# Side-chain replacements in an antibody against thioredoxin

The target is thioredoxin from Bacillota: MSELIQEIIGEEEFNNALSGDMPVVVDFWATWCGPCRMQAPILEEFAKEAQGKAKVVKVDVDENEAIAAKYNIMSIPTLMVFKNGESAEKSVGLTSAAKLSEMVLKHV

The starting antibody Fv, numbered sequentially along each chain: VH: EVKLVESGGGLVQPGGSLRLSCATSGFDFEEYSTAWVRQPPGKALEWLAFIYGGGDVETTDYSASVKGRFTISRDNSQSILYLQMNTLRAEDSATYYCARITAAPDGHPYWGQGTLVTVSA VL: QVLMTQTPLSLPVSLGDQASISCRSSQSLLSSYRNSYIEWYLQKPGQSPKLLIYKASNRESGVPDRFSGSGSGTDFTLKISRVEAEDLGVYYCFQRTQFPFTFGGGTKLEIK

In silico complex, binder last:
Amino acid sequence: MSELIQEIIGEEEFNNALSGDMPVVVDFWATWCGPCRMQAPILEEFAKEAQGKAKVVKVDVDENEAIAAKYNIMSIPTLMVFKNGESAEKSVGLTSAAKLSEMVLKHV
Amino acid sequence: EVKLVESGGGLVQPGGSLRLSCATSGFDFEEYSTAWVRQPPGKALEWLAFIYGGGDVETTDYSASVKGRFTISRDNSQSILYLQMNTLRAEDSATYYCARITAAPDGHPYWGQGTLVTVSA
Amino acid sequence: QVLMTQTPLSLPVSLGDQASISCRSSQSLLSSYRNSYIEWYLQKPGQSPKLLIYKASNRESGVPDRFSGSGSGTDFTLKISRVEAEDLGVYYCFQRTQFPFTFGGGTKLEIK
């Protein structure tokens, strides 16, 4: 597991991760999902480049069913950007590095 | 109401090809993952191919039994899922189902009624 | 791929009997979060499979409480405490820890 990317377990940890002033990128994923594994290195590289500017977390939808339901996650991978605890951007499907950067930089 | 209706099954010779269609309605087709599953007569269900929702580039997963012979695809504008089956073998004879899959915890697969494919000399 | 071995293949019962169906996976289905990703389905003749149990022991909404799932890792059991006529059909275990997702060979629950 990347030191820069927090894996979320439960709603309390999720809500704590959304606190603060920085935008938070949430990767909704599952272990069986091939494209989610392709998304992972893109997120790792983004997390390195965005240190101090944006936070990156992962939410396994199979382990965090309440969170996935709350945000109507119907397919994976899904990336969401949160700002000030509220959903600001959403991209369903494998998201390119360029699109990820564009979505996040709007809210830095 | 969510609906999935398979079509395109039939009798085909070994080595032949067949294209199955799954007409869908009642949900936002582009945003959902969909799949093909088959069941040979009197045998277990077998998951074949999975196409992930969203994205500018289609992403898919295949079982080893069909990888390289079968291709899952979709037409988002018409809300149709496809399975192109090439190099058919007798062991591909089965009822083929399409399914809508969701990651949501209150979601369960929605299945079509199936379409029968028989591969026989 | 993950092999799912179901036993027995056929389970004749009288109505009101307890029924027990076993499923063994060739690999652990236990997630790093300690959940086992096995589901149980019932398929009645001419119908699509219907979900009964997910994550080894969680009953799907609307499924009677006479159905229960147990087990962890590689060994799993579905029990029916009092078989009713509507419970007859073919039961499948199913794993979704890795693609391709795989089903067990099925257990036909039928009247003696």

All structures and effects on binding here are a prediction model's estimates, plausible perhaps, but never measured.

## H:G55D + H:P105G

The first mutant alters the heavy chain (H: marks heavy, L: light, and target residues have no prefix). H:G55 in CDR-H2 shares a backbone hydrogen bond with V92, while H:P105 in CDR-H3 rests against E65.

The mutant ranks higher than the starting design and becomes the current lead. Both new residues only graze those same partners, so the contacts do not explain the gain.

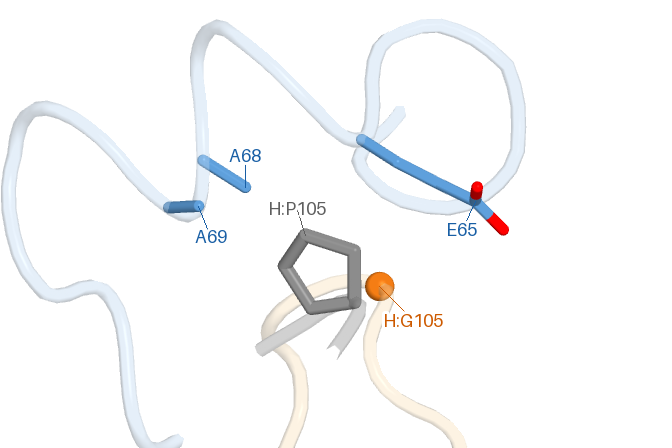
H:P105G near target E65, A68 and A69, with old side chains gray, new ones orange and target residues blue. In every panel, a dashed line is a polar contact in that particular model; only those that persist from model to model count as bonds in the text.

## L:Y33R + L:Y37L

In CDR-L1, L:Y33 hydrogen-bonds to E7 and lies against I9 and E63. L:Y37 touches D62 and E63, hydrogen-bonding to both.

Predicted binding is stronger, and both replacements are carried forward. L:R33 still meets I9 and E63 and bonds to E63 through its backbone, while L:L37 touches only D62. L:S32, L:R34 and L:N35 gain hydrogen bonds nearby, although the salt bridge from L:R96 to D62 and the bond from H:D61 to G34 disappear. A more positive, resettled loop may suit this acidic surface.

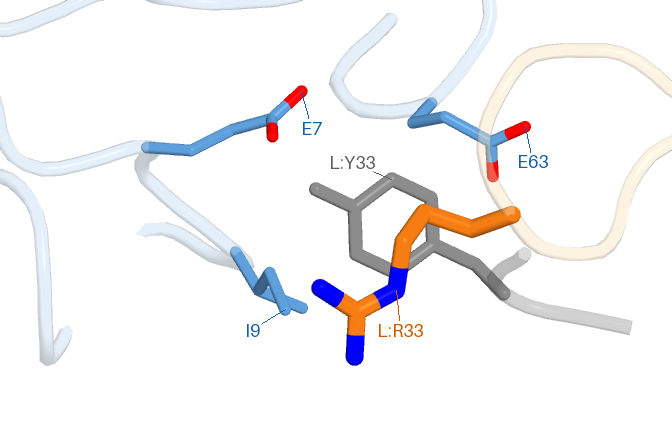
L:Y33R beside target E7, I9 and E63.

## H:Y52H + H:T59V

In CDR-H2, H:Y52 covers W32, C33 and P35 at thioredoxin's active site, and H:T59 also touches P35.

This pair is predicted to bind worse than the current lead and is dropped. H:V59 adds contact with L94, but H:H52 reaches only P35, and H:G53 loses its hydrogen bond to S75. The smaller, more polar histidine probably covers this hydrophobic patch less well.

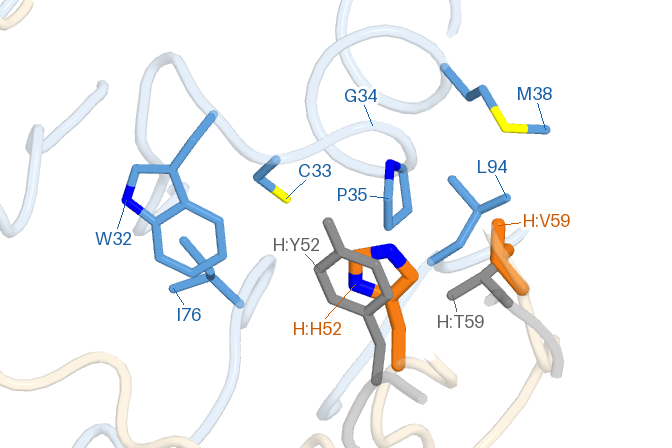
H:Y52H + H:T59V with target W32, C33, P35 and L94.

## H:A103F + L:Y54E

H:A103 in CDR-H3 forms a backbone hydrogen bond with M74 and sits against S75 and I76. The framework residue L:Y54 has no stable target contact.

The calculation disfavors the mutant. H:F103 extends to W32 and V61 but gives up the bond with M74, and L:E54 places a negative charge near E65. Either the lost bond or the repulsion could outweigh the extra packing.

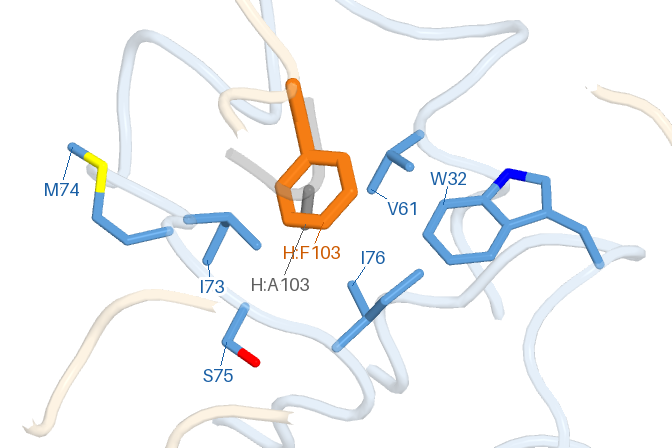
H:A103F among target W32, V61, M74, S75 and I76.

## L:S32L + L:N35G

In CDR-L1, L:S32 hydrogen-bonds to D60. L:N35 bonds to the D62 backbone and holds E63 through both packing and hydrogen bonds.

The modelled interface deteriorates, so the current lead stays. L:L32 makes a backbone bond to E63 but none to D60, and L:G35 has no lasting contact. Removing polar side chains likely weakens the network around these acidic residues.

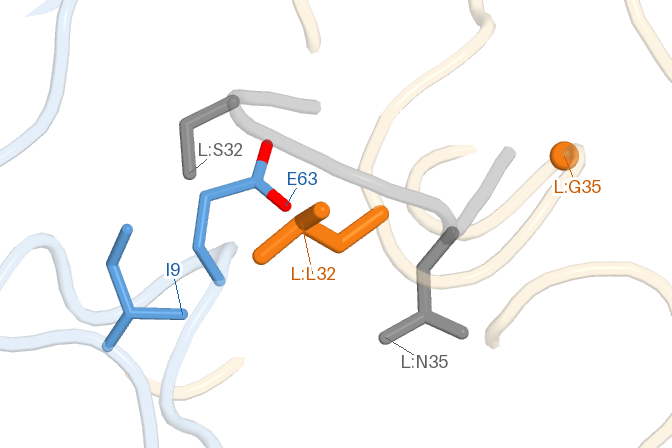
L:S32L + L:N35G near target I9 and E63, with the old binder superposed on the new pose.

## L:R33Y + L:R34K

This mutant restores the original tyrosine at L:33 and replaces its neighbor with lysine. L:R33 lies against I9 and E63, and both arginines bond to E63 through their backbones.

It ranks lower than the current lead. L:Y33 hydrogen-bonds to E7 and the I8 backbone, and L:R96 regains its salt bridge with D62. However, L:K34 makes no steady contact, and L:S32 and L:N35 lose hydrogen bonds. The bonding of the whole loop may matter more than the tyrosine's local gains.

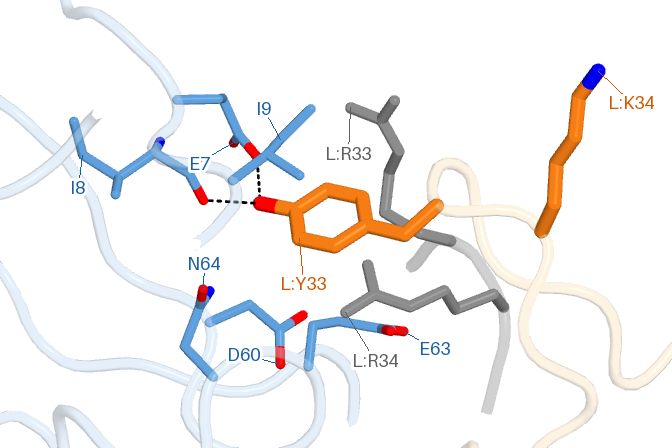
L:R33Y + L:R34K with target E7, I8, I9, D60 and E63.

## H:F50V + H:G53A

In CDR-H2, H:F50 leans on W32, and the backbone of H:G53 hydrogen-bonds to S75.

The mutant is predicted to bind far better and becomes the current lead. Yet H:V50 has no stable contact, and H:A53 only brushes S75, V92 and G93. The gains lie elsewhere: H:D55 forms hydrogen bonds with the V92 backbone, and the H:E31 backbone bonds to S75 as H:S33 lets go. The pair may let the heavy-chain loops seat better, though neither replacement can be credited alone.

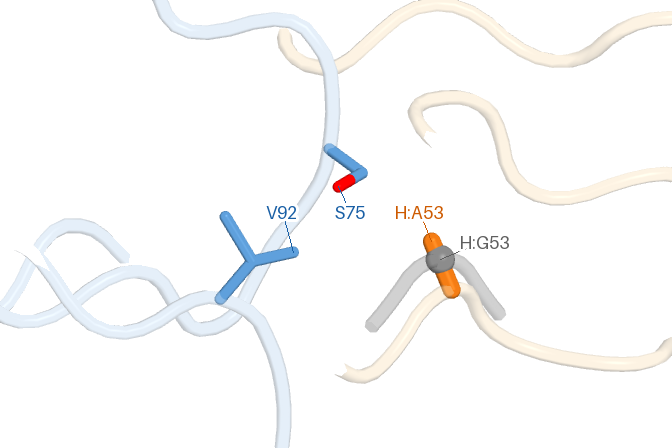
H:G53A near target S75 and V92.

## H:Y52T + L:N35S

H:Y52 spans W32, C33 and P35, while L:N35 rests against E63 and hydrogen-bonds to it.

Predicted binding is much weaker than for the current lead. H:T52 retains only P35, and L:S35 keeps the hydrogen bonds but not the packing. Backbone bonds from H:E31 to S75 and from L:T97 to T31 also vanish. Threonine seems too short to stand in for the ring, although the serine may contribute to the loss.

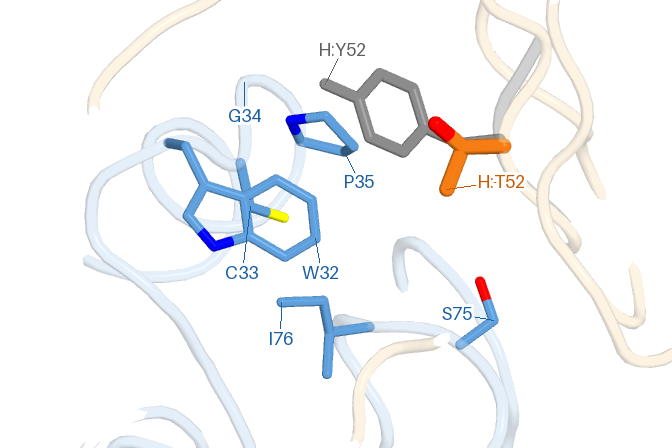
H:Y52T facing target W32, C33 and P35.

## H:D56E + H:V57F

In CDR-H2, H:D56 forms a salt bridge with K99, and H:V57 just reaches L94.

The ranking is essentially unchanged, and the current lead is kept. H:E56 hydrogen-bonds to S96 and lies against K99, H:F57 packs against L94, and H:D55 takes over the salt bridge. This region appears to accept several arrangements without rewarding the added contact.

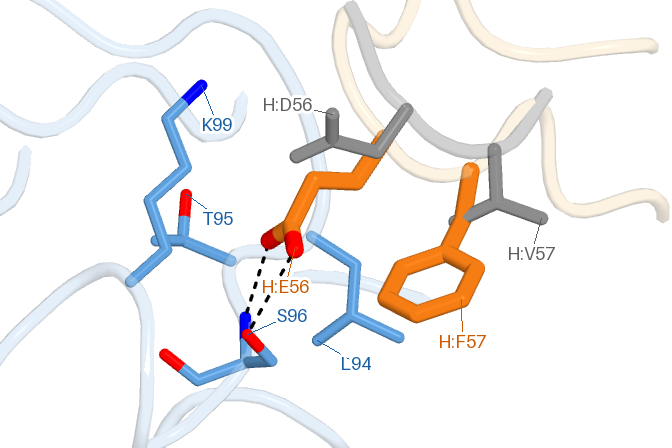
H:D56E + H:V57F beside target L94, S96 and K99.

## H:I101F + L:N35Q

H:I101 in CDR-H3 makes only glancing contact with W32 and M74. L:N35 packs against E63 and bonds to it through both backbone and side chain.

The pair is disfavored by the calculation. H:F101 settles against W32, while L:Q35 keeps its packing and backbone bond but loses the side-chain bond. The longer glutamine may misplace its amide, although shifted heavy-chain contacts around I73 and S75 could also be responsible.

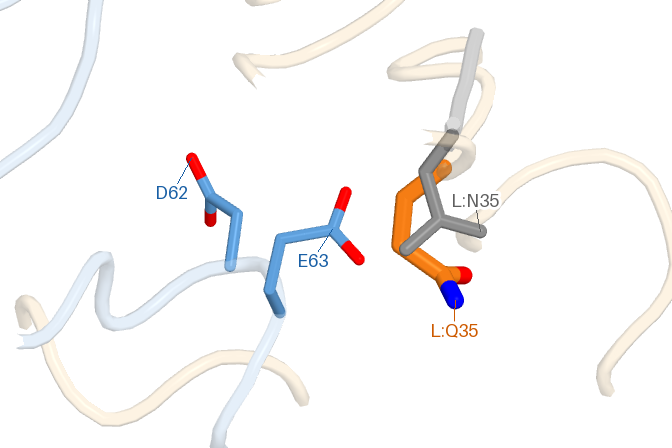
L:N35Q next to target D62 and E63.

## H:Y52G + H:D55W

H:Y52 lies across W32, C33 and P35. H:D55 touches V92 and bonds to that residue's backbone through its own backbone and side chain.

This mutant ranks far lower than the current lead. H:W55 keeps the backbone pairing and spreads over K90, S91 and V92, but H:G52 makes no stable contact, and H:D56 loses its salt bridge. Uncovering the W32 patch is the likeliest cost.

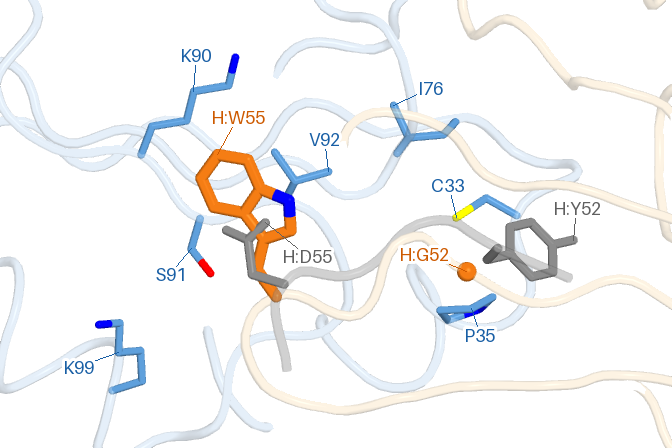
H:Y52G + H:D55W with target C33, P35, K90, S91 and V92.

## H:D55W + H:D56W

Here tryptophans replace both H:D55, which bonds to V92, and H:D56, which pairs with K99. H:Y52 stays in place.

Predicted binding is about the same, so neither replacement is adopted. H:W55 again covers K90 to V92 with its backbone bond intact, while H:W56 bonds to S91 and touches K99. Neither negative charge seems essential, and this tolerance points to H:Y52G as the main liability in the previous mutant.

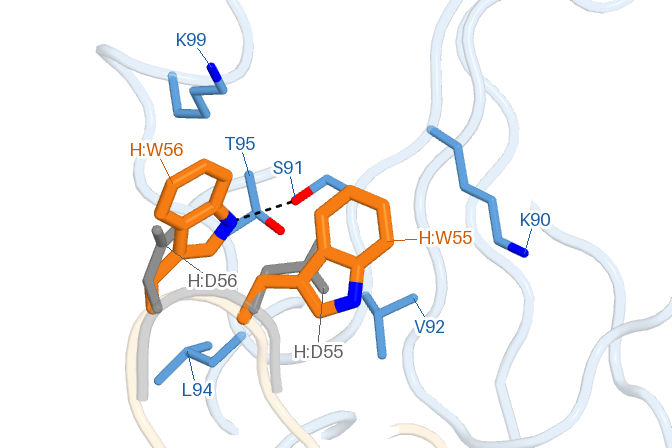
H:D55W + H:D56W along target K90, S91, V92 and K99.

## H:V57L + H:A104K

H:V57 lightly touches L94, and H:A104 in CDR-H3 skims V61 and D62.

The calculation shows no clear preference, and the current lead stands. H:L57 remains at the fringe of L94, H:K104 lies against M74, and L:K55 gains packing with D62. Both replaced positions probably have room to spare.

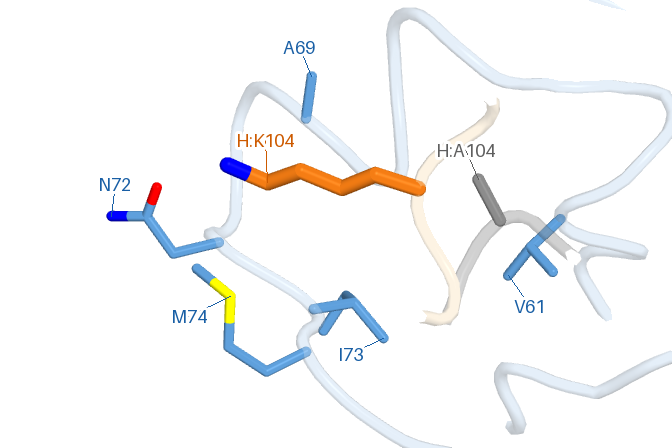
H:A104K near target V61, I73 and M74.

## H:Y52L + L:F99I

H:Y52 contacts W32, C33 and P35, whereas L:F99 in CDR-L3 scarcely reaches W32.

The modelled interface deteriorates sharply, and the mutant is discarded. L:I99 packs against W32, but H:L52 holds only P35. L:T97 loses its backbone bonds to T31 and W32, as does H:E31 to S75. Hydrophobicity alone appears insufficient at H:52, where leucine lacks the reach and flat face of tyrosine.

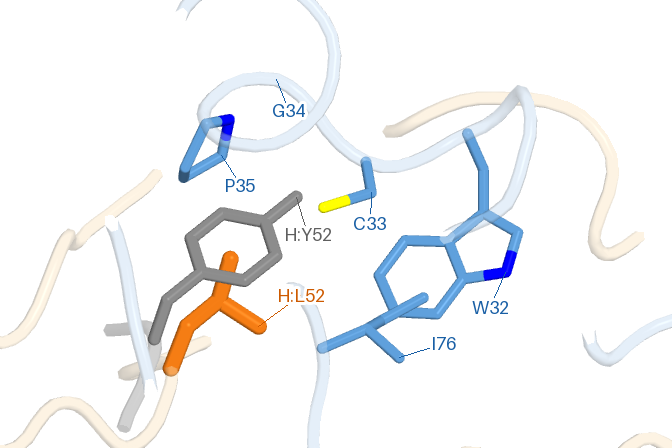
H:Y52L opposite target W32, C33 and P35.

## The resulting design

The best design overall combines H:F50V + H:G53A + H:G55D + H:P105G + L:Y33R + L:Y37L. It is predicted to bind far better than the starting antibody, and its interface is modelled with confidence.

Its sequence is: VH: EVKLVESGGGLVQPGGSLRLSCATSGFDFEEYSTAWVRQPPGKALEWLAVIYAGDDVETTDYSASVKGRFTISRDNSQSILYLQMNTLRAEDSATYYCARITAAGDGHPYWGQGTLVTVSA VL: QVLMTQTPLSLPVSLGDQASISCRSSQSLLSSRRNSLIEWYLQKPGQSPKLLIYKASNRESGVPDRFSGSGSGTDFTLKISRVEAEDLGVYYCFQRTQFPFTFGGGTKLEIK

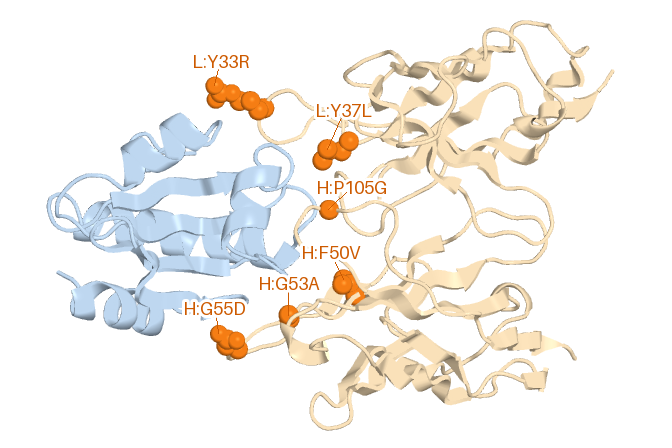
The final complex, with the target pale blue, the antibody pale orange and side chains that differ from the start as orange spheres.

## What the predictions favor against this target

Over the hydrophobic patch of W32, C33 and P35, the predictions favor tyrosine at H:52, supported by H:T59 and L:F101. Mutants carrying histidine, threonine, glycine or leucine there all lose that position's contact with W32 and C33 and rank lower, though each includes a second replacement.

On the acidic surface of E7, D60, D62, E63 and E65, they favor short polar side chains at L:S31, L:S32 and L:N35, flanked by positive ones. In the final model, L:R33, introduced together with L:L37, forms a salt bridge with E7, and L:K55 forms one with E65.

Backbone hydrogen bonds carry much of the rest, joining H:A103 to M74, H:E31 to S75, H:D55 to V92, and L:T97 to T31 and W32. The compact pair H:V50 and H:A53 gives the largest predicted gain, perhaps by helping such bonds form. H:55 to H:57 and H:104 accept larger side chains without evident benefit.

The predictions argue against shrinking H:Y52 and against disturbing the polar network around L:N35. More tentatively, they also disfavor a bulky residue at H:103 or a negative charge beside E65.